User: The target is a sigma-70 family RNA polymerase sigma factor from Bacteroidota.

Target sequence: MKDKFTELLYENQGIVHKICNIYFRDRLEKEDYHQELIIQLWKAFPSFNNTSKFSTWMYRVCVNAAINITKKEKKQVTQVKLFDSNLHNLPNNDDTNCSNQEKLYEAISKLSNVDKAIITLYLDEYSYEEISEIIGISKNNTGVKIKRIKSKILKSFENGNS

Starting minibinder: GSEEPKEKLKILRILLPILKKEFKELVKTFTGDGEELELIWDTIYFIADLYDWLYDAVSAGDVSEKVEYNFNLAFRAIRRLARLIRRAKRRQ

Predicted starting complex, target first:
């Protein structure tokens, strides 16, 4: 059990990083969120039944955990100081080659928690069927939501130009 | 070399029991949120499982990047465990 989990976790560790970058991008102590996701995976692993790929199951667990963490933090007012540590987390000074990526992540950050999950999986080239299974919506609804999310992101880019 | 992984195992073997003892003392007087205690338990058991894996891997001479990854994971979990216990103590 523990040997199989650690092997699969190592092989799929990028999923945890992606979820942290989407849901906890601007958090202080991002390492703690990373560890929390791993512990949730470890706790849930005995119920993994091999009917799906480990990566699909892992995404489901991590997304659900990230949403729950975000909901619990909803009552905190945290927008006053984005990085109040002495990290001196400068405004972006790397705006040449990374500006389109940063615009994309900023647009994604404005989406609902469910829409963040949908677009993250879509950009990772999961099929509409796989996304449907992970999120728990119909395949037809998945296509409709992805189309709407793409429109929201495009509109964010267009408004940023004015 | 081969001595560094064995030294890391020794450090984990020392630190986890200290933190487990601190947690056992906390439980005797804790009146707070049961979810917080569950998180601390889960973290302790996670580290213990990871230590067993690391012990077997080091004993077998495994030097792969997976071993280094799991050591880093264990030490991050140790640091988090210490913070969780200290936070729970302050709330009393």

Advisor: All structures and binding changes here are computed predictions, not measurements.

User: What's the verdict on A57K?

Advisor: Favourable: predicted binding improves. The binder's Ala57, in helix 2, has no lasting contact with the target, whereas the longer, positive lysine forms a salt bridge with target Asp3. That pairing probably helps, though nearby contacts also shift, with binder Phe46 and Asp49 engaging target Met1. This becomes the working design.

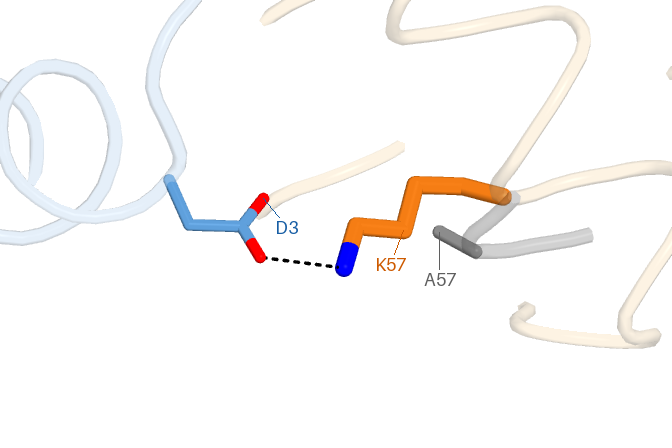
A57K beside target Asp3, with the old side chain gray, the new one orange and target residues blue. Here and below, any dashes link polar atoms that lie close in one sampled model; some don't hold up in repeat predictions, and the text doesn't count them.

User: Does E65K raise, lower or preserve binding?

Advisor: It lowers predicted binding. Glu65, in the binder's helix 3, hydrogen-bonds to target Tyr10, while lysine only grazes that ring. Lysine cannot accept a hydrogen bond from the tyrosine hydroxyl, which may explain the decline. The working design stays as it is.

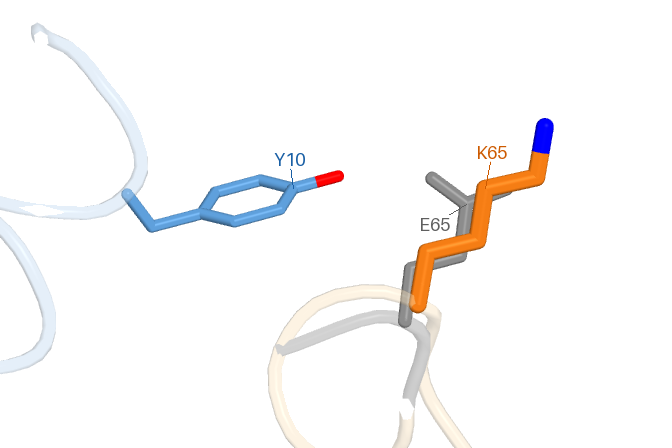
E65K next to target Tyr10.

User: Is F46R+E65A+Y69E an upgrade or a downgrade?

Advisor: A large predicted downgrade. In the working design, Phe46 nestles against target Met1, Ile38, Ile39 and Trp42, Tyr69 lies against target Leu9, Tyr10 and Gln13, and Glu65 bonds to that same Tyr10. The variant cannot be placed reliably, so its contacts are unknown. Putting charges on two largely nonpolar patches is a plausible cause, and the changes are dropped.

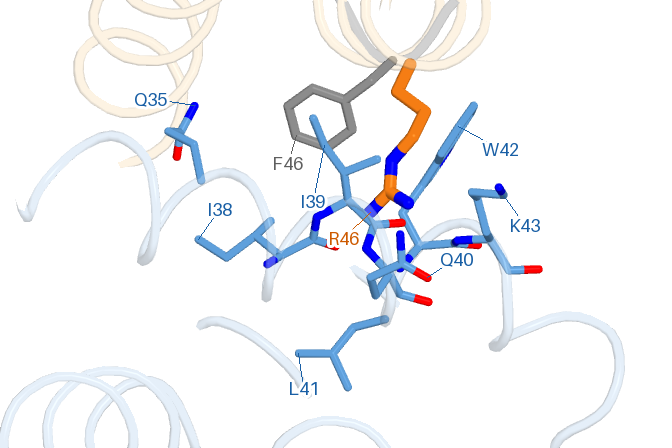
F46R overlaid on the earlier design's pose, near target Ile38, Ile39 and Trp42.

User: What is the expected affinity change for W53S+R91T?

Advisor: A decrease is expected, so neither is kept. Binder Trp53 covers target Met1 and Thr6 and hydrogen-bonds to Asp3. Serine retains a bond to Asp3 but loses the packing. Binder Arg91 only brushes target Gln76, and threonine finds no stable partner, so the missing tryptophan ring is the likelier cause.

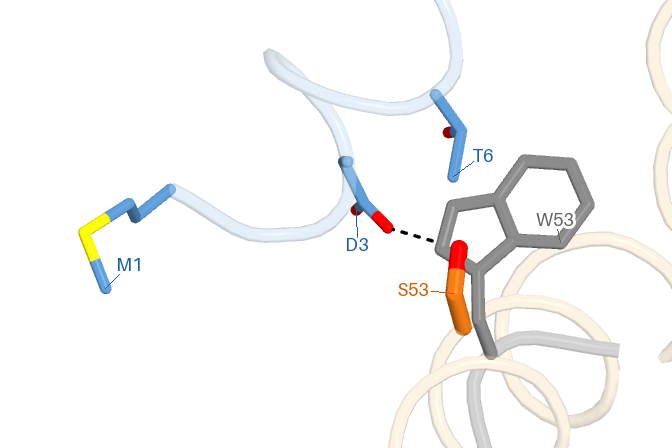
W53S with target Met1, Asp3 and Thr6.

User: Is binding enhanced by L73M?

Advisor: No, it is essentially unaltered in the prediction. Both binder residues rest against target Ile38 and make a backbone hydrogen bond to Gln35. Methionine also reaches target Leu9, but binder Tyr69 loses that contact, and binder Arg76 loses its salt bridge to target Glu31. The gain and losses may cancel, and Leu73 stays.

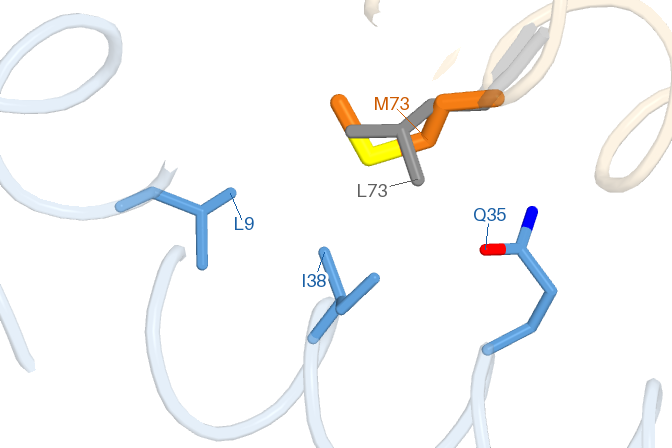
L73M among target Leu9, Gln35 and Ile38.

User: What's the verdict on K57H+R83H?

Advisor: Unfavourable, with much weaker predicted binding. Binder Lys57 forms a salt bridge with target Asp3, and binder Arg83 does so with target Glu29 and Asp32. The histidines merely skim Asp3 and Asp32. Being shorter and mostly uncharged, they probably serve these acidic sites poorly, though their separate costs are unknown. Both are dropped.

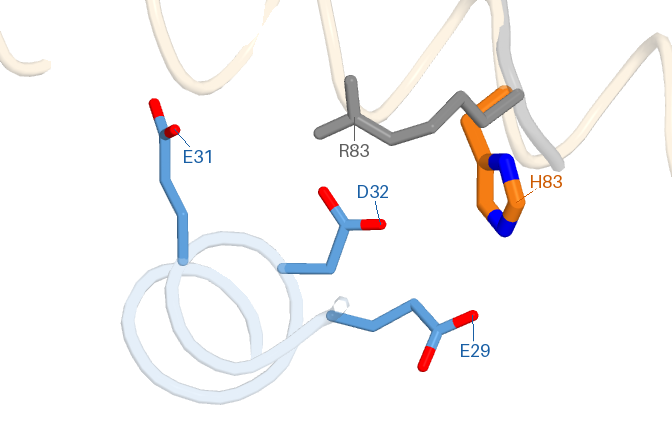
R83H facing target Glu29, Glu31 and Asp32.

User: Does F46A+R80E raise, lower or preserve binding?

Advisor: It sharply lowers predicted binding, leaving no dependable model of the complex. Alanine removes the binder ring that sits against target Ile38, Ile39 and Trp42. Binder Arg80 lies along target Asp32 and pairs with Glu36, both of which would likely repel glutamate. Either change could be responsible, and neither is kept.

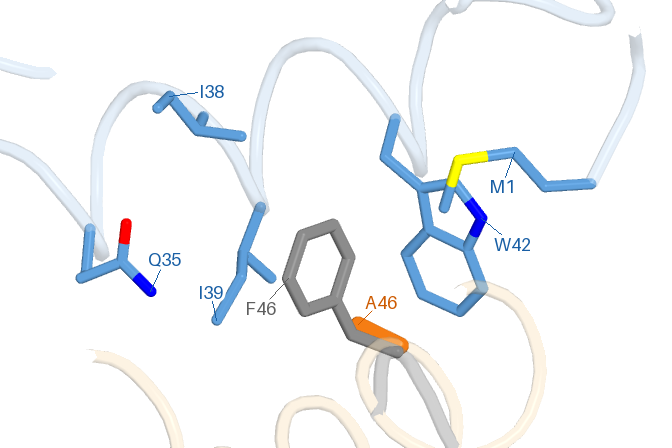
F46A overlaid on the earlier design's pose, near target Met1, Ile38, Ile39 and Trp42.

User: Is L50P an upgrade or a downgrade?

Advisor: A steep downgrade, as modelled. Binder Leu50 touches target Met1, and with proline the binder's placement becomes uncertain. Proline lacks the backbone amide hydrogen that a helix needs, so it probably distorts helix 2, which also carries Phe46, Asp49 and Trp53. Leu50 stays.

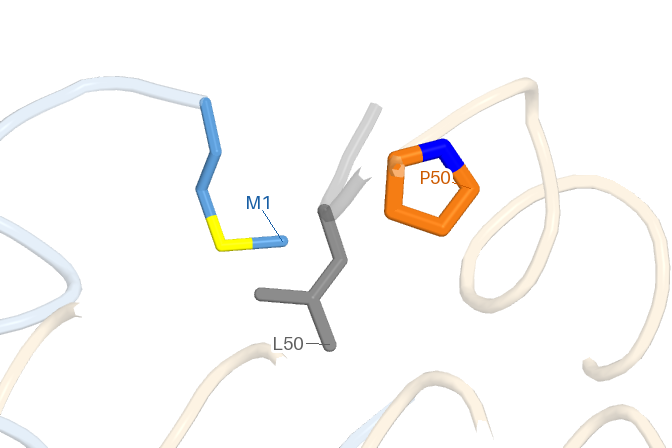
L50P overlaid on the earlier design's pose, beside target Met1.

User: What is the expected affinity change for F46I+W53N?

Advisor: A large predicted decrease. The binder's Phe46 and Trp53 together cover target Met1, Thr6, Ile38, Ile39 and Trp42, and Trp53 also bonds to Asp3. The new contacts cannot be read with confidence, but two smaller side chains plausibly leave too much of this surface uncovered. The working design keeps both rings.

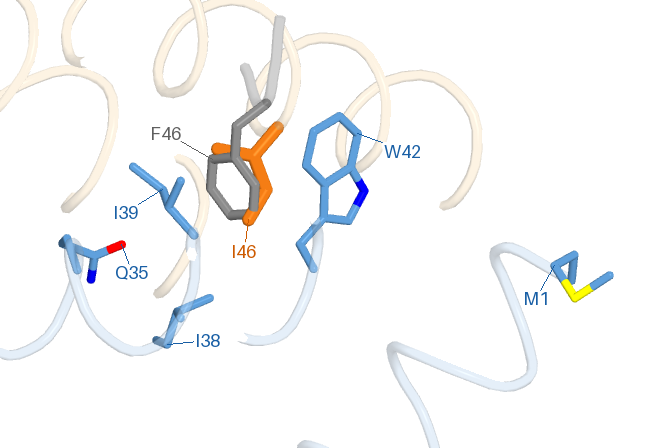
F46I with target Met1, Ile38, Ile39 and Trp42.

User: Is binding enhanced by E65K+K66R?

Advisor: Yes, predicted binding is enhanced. Binder Lys66 simply leans on target Thr6 and Tyr10. Arginine, with more hydrogen-bond donors, keeps those contacts, touches Glu7, forms a salt bridge with Asp3, and hydrogen-bonds to Thr6 and the Asp3 backbone. Binder position 65 again loses its bond to Tyr10. Since E65K alone is unfavourable, the gain points to K66R. Both changes enter the working design.

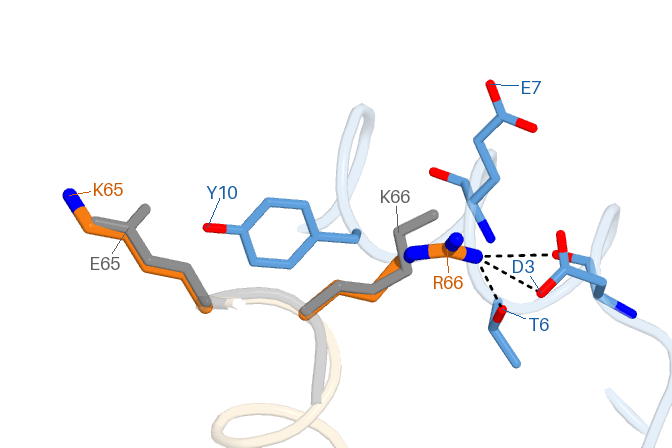
E65K+K66R beside target Asp3, Thr6, Glu7 and Tyr10.

User: What's the verdict on Y69N+A77H+R79Y?

Advisor: Unfavourable, with far weaker computed binding. On the binder, Tyr69 covers target Leu9, Tyr10 and Gln13, Ala77 sits against target Gln35, and Arg79 pairs with target Glu31. No trustworthy arrangement emerges for the variant, so lost packing, crowding and lost charge all remain possible causes. It is set aside.

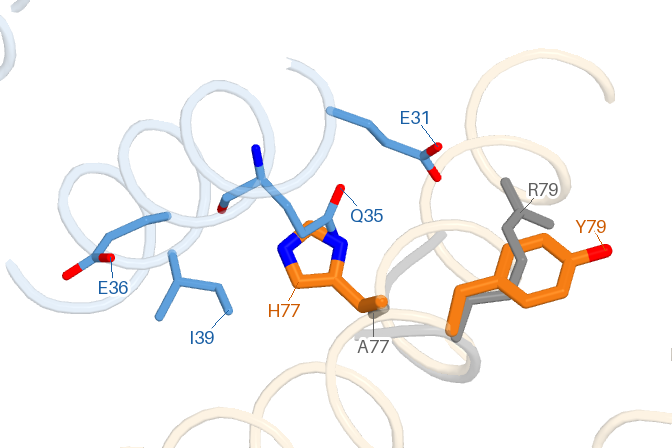
A77H+R79Y overlaid on the earlier design's pose, near target Glu31, Gln35, Glu36 and Ile39.

User: Does L39E+K65R+Y69G raise, lower or preserve binding?

Advisor: It greatly lowers predicted binding, and the new contacts are uncertain. Binder Leu39 and Lys65 hardly reach target Glu36 and Tyr10, respectively, so suspicion falls on Tyr69. Glycine removes its packing on target Leu9, Tyr10 and Gln13 and tends to loosen helices. Glutamate near Glu36 could also be repelled. Nothing carries forward.

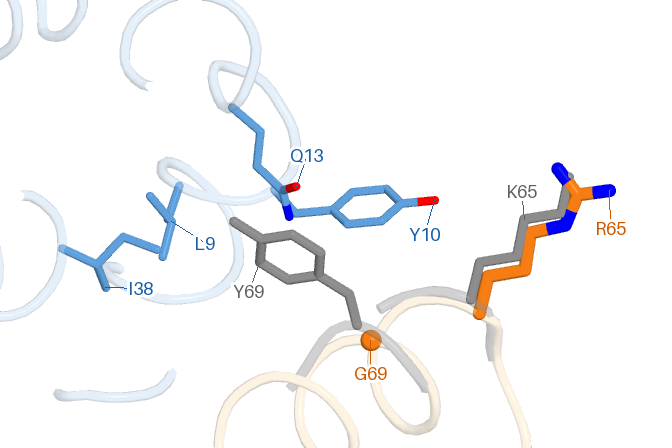
K65R+Y69G with target Leu9, Tyr10, Gln13 and Ile38.

User: Is F46I+R66K+R79E an upgrade or a downgrade?

Advisor: A major predicted downgrade. Binder Ile46 retains only target Trp42, giving up Met1, Ile38 and Ile39. Binder Lys66 pairs with target Glu7 and touches Tyr10, but lacks arginine's bonds to Asp3 and Thr6. Binder Glu79 loses the salt bridge to target Glu31. All three losses may contribute, and the working design stands.

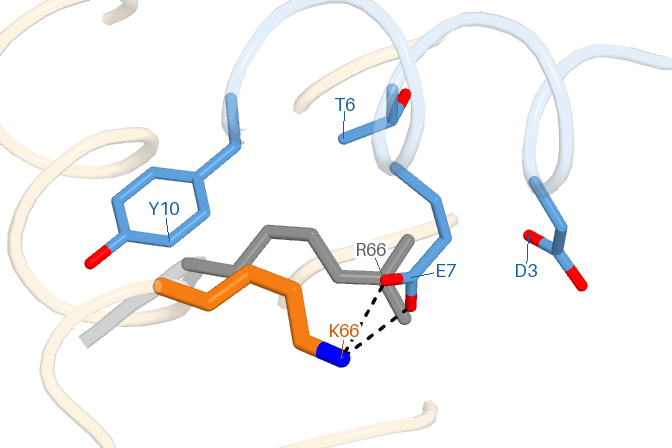
R66K beside target Asp3, Thr6, Glu7 and Tyr10.

User: What is the expected affinity change for D49N+N70L+A77W?

Advisor: A predicted decrease. Binder Asp49 hydrogen-bonds to target Trp42 and the Met1 backbone, while asparagine rests against Lys2 and Trp42 without those bonds. Binder Leu70 makes fuller contact with target Thr6 than Asn70 does, and binder Trp77 adds target Ile39 to the Gln35 contact. The lost bonds may outweigh this extra packing. The variant is dropped.

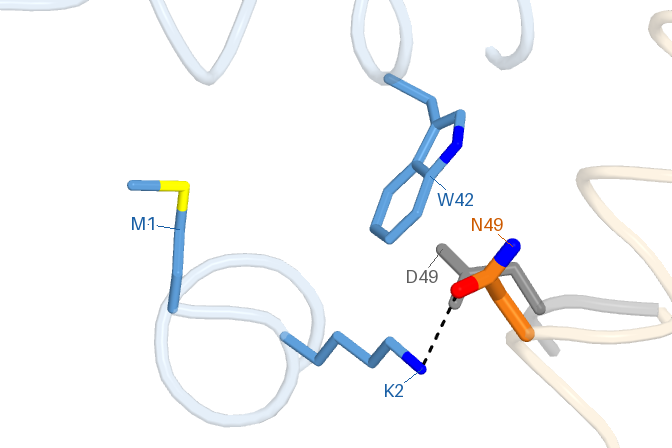
D49N with target Met1, Lys2 and Trp42.

User: Is binding enhanced by E38Y+K65W+A77H?

Advisor: No, predicted binding is greatly diminished. Binder Glu38 and Lys65 only graze target Lys43 and Tyr10, respectively, and binder Ala77 sits against target Gln35. These modest contacts don't explain so large a fall, and the variant has no reliable placement to inspect. None of the changes is kept.

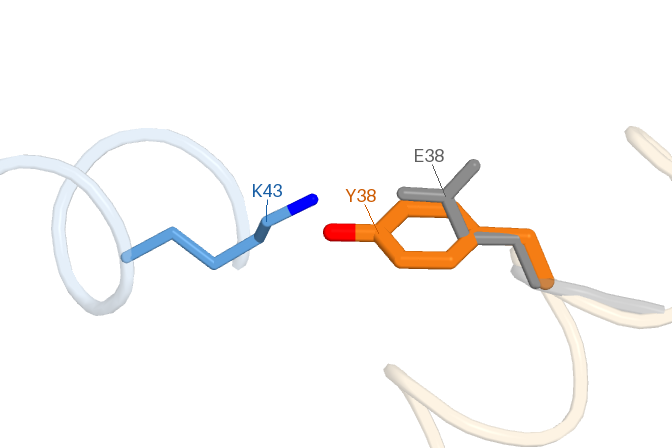
E38Y overlaid on the earlier design's pose, beside target Lys43.

User: What's the verdict on T29V+Y45L+A77N?

Advisor: Favourable: modelled binding improves. Binder Leu45 settles against target Trp42, which Tyr45 scarcely reaches. Binder Asn77 keeps alanine's contact with target Gln35 and adds a hydrogen bond, a natural pairing for two amides. Position 29, in binder helix 1, has no steady contact either way. The gains seem to outweigh the loss of binder Leu73's bond to Gln35 and binder Arg79's bridge to target Glu31, though no single change can be credited. All three join the working design.

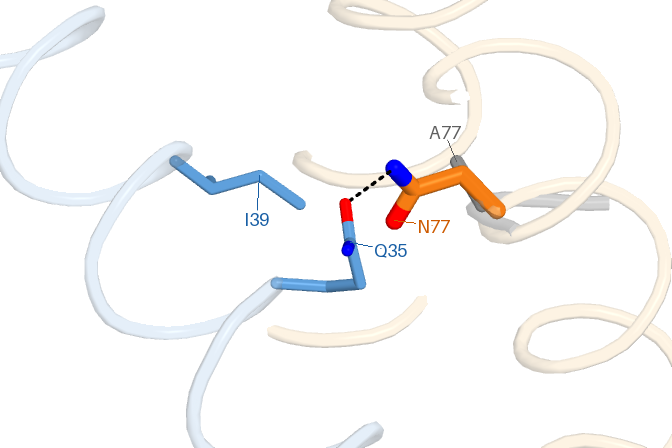
A77N beside target Gln35 and Ile39.

User: Does L39R+D49V+W53N raise, lower or preserve binding?

Advisor: It lowers predicted binding severely. Binder Leu39 now touches target Glu36, binder Asp49 bonds to target Met1 and Trp42, and binder Trp53 covers target Met1 and Thr6 while bonding to Asp3. The variant's contacts are unresolved, but removing both a carboxylate and a large ring plausibly undoes the hold around Met1. The working design is unchanged.

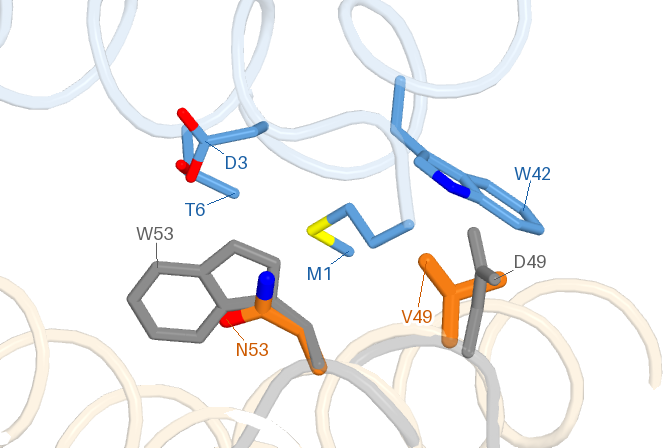
D49V+W53N overlaid on the earlier design's pose, near target Met1, Asp3, Thr6 and Trp42.

User: Which design is best overall?

Advisor: The one carrying T29V+Y45L+A57K+E65K+K66R+A77N. It is predicted to bind far better than the start, with a confidently modelled interface.

Final sequence: GSEEPKEKLKILRILLPILKKEFKELVKVFTGDGEELELIWDTILFIADLYDWLYDKVSAGDVSKRVEYNFNLAFRNIRRLARLIRRAKRRQ

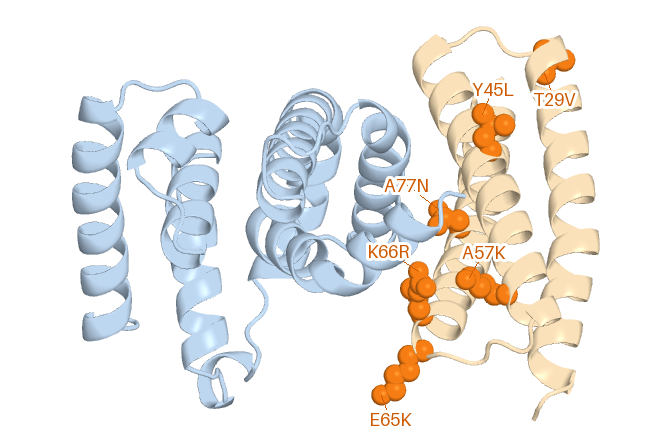
The final complex, with the target pale blue, the binder pale orange and side chains that differ from the start as orange spheres.

User: What does this target want from a binder?

Advisor: The predictions favour two helices presenting an aromatic core bordered by polar and charged partners. The binder's Phe46 covers target Met1, Ile38, Ile39 and Trp42, its Trp53 covers Met1 and Thr6, and its Tyr69 covers Leu9, Tyr10 and Gln13. Leucine or methionine serves at binder position 73, and binder Asp49 supplies hydrogen bonds to target Met1 and Trp42.

The target's acidic residues appear to suit long, positive side chains. The clearest evidence is for binder Lys57 and Arg66 at target Asp3, while binder Arg76, Arg80 and Arg83 pair with target Glu31, Glu36 and Asp32. Binder Leu45 and Asn77 look useful, though they are supported only as a group with Val29.

The predictions disfavour proline at position 50 in helix 2. From combined changes, they also argue against shrinking or charging the three core aromatics, replacing Asp49, putting bulky rings at position 77, and removing positive charges that face the target's acids.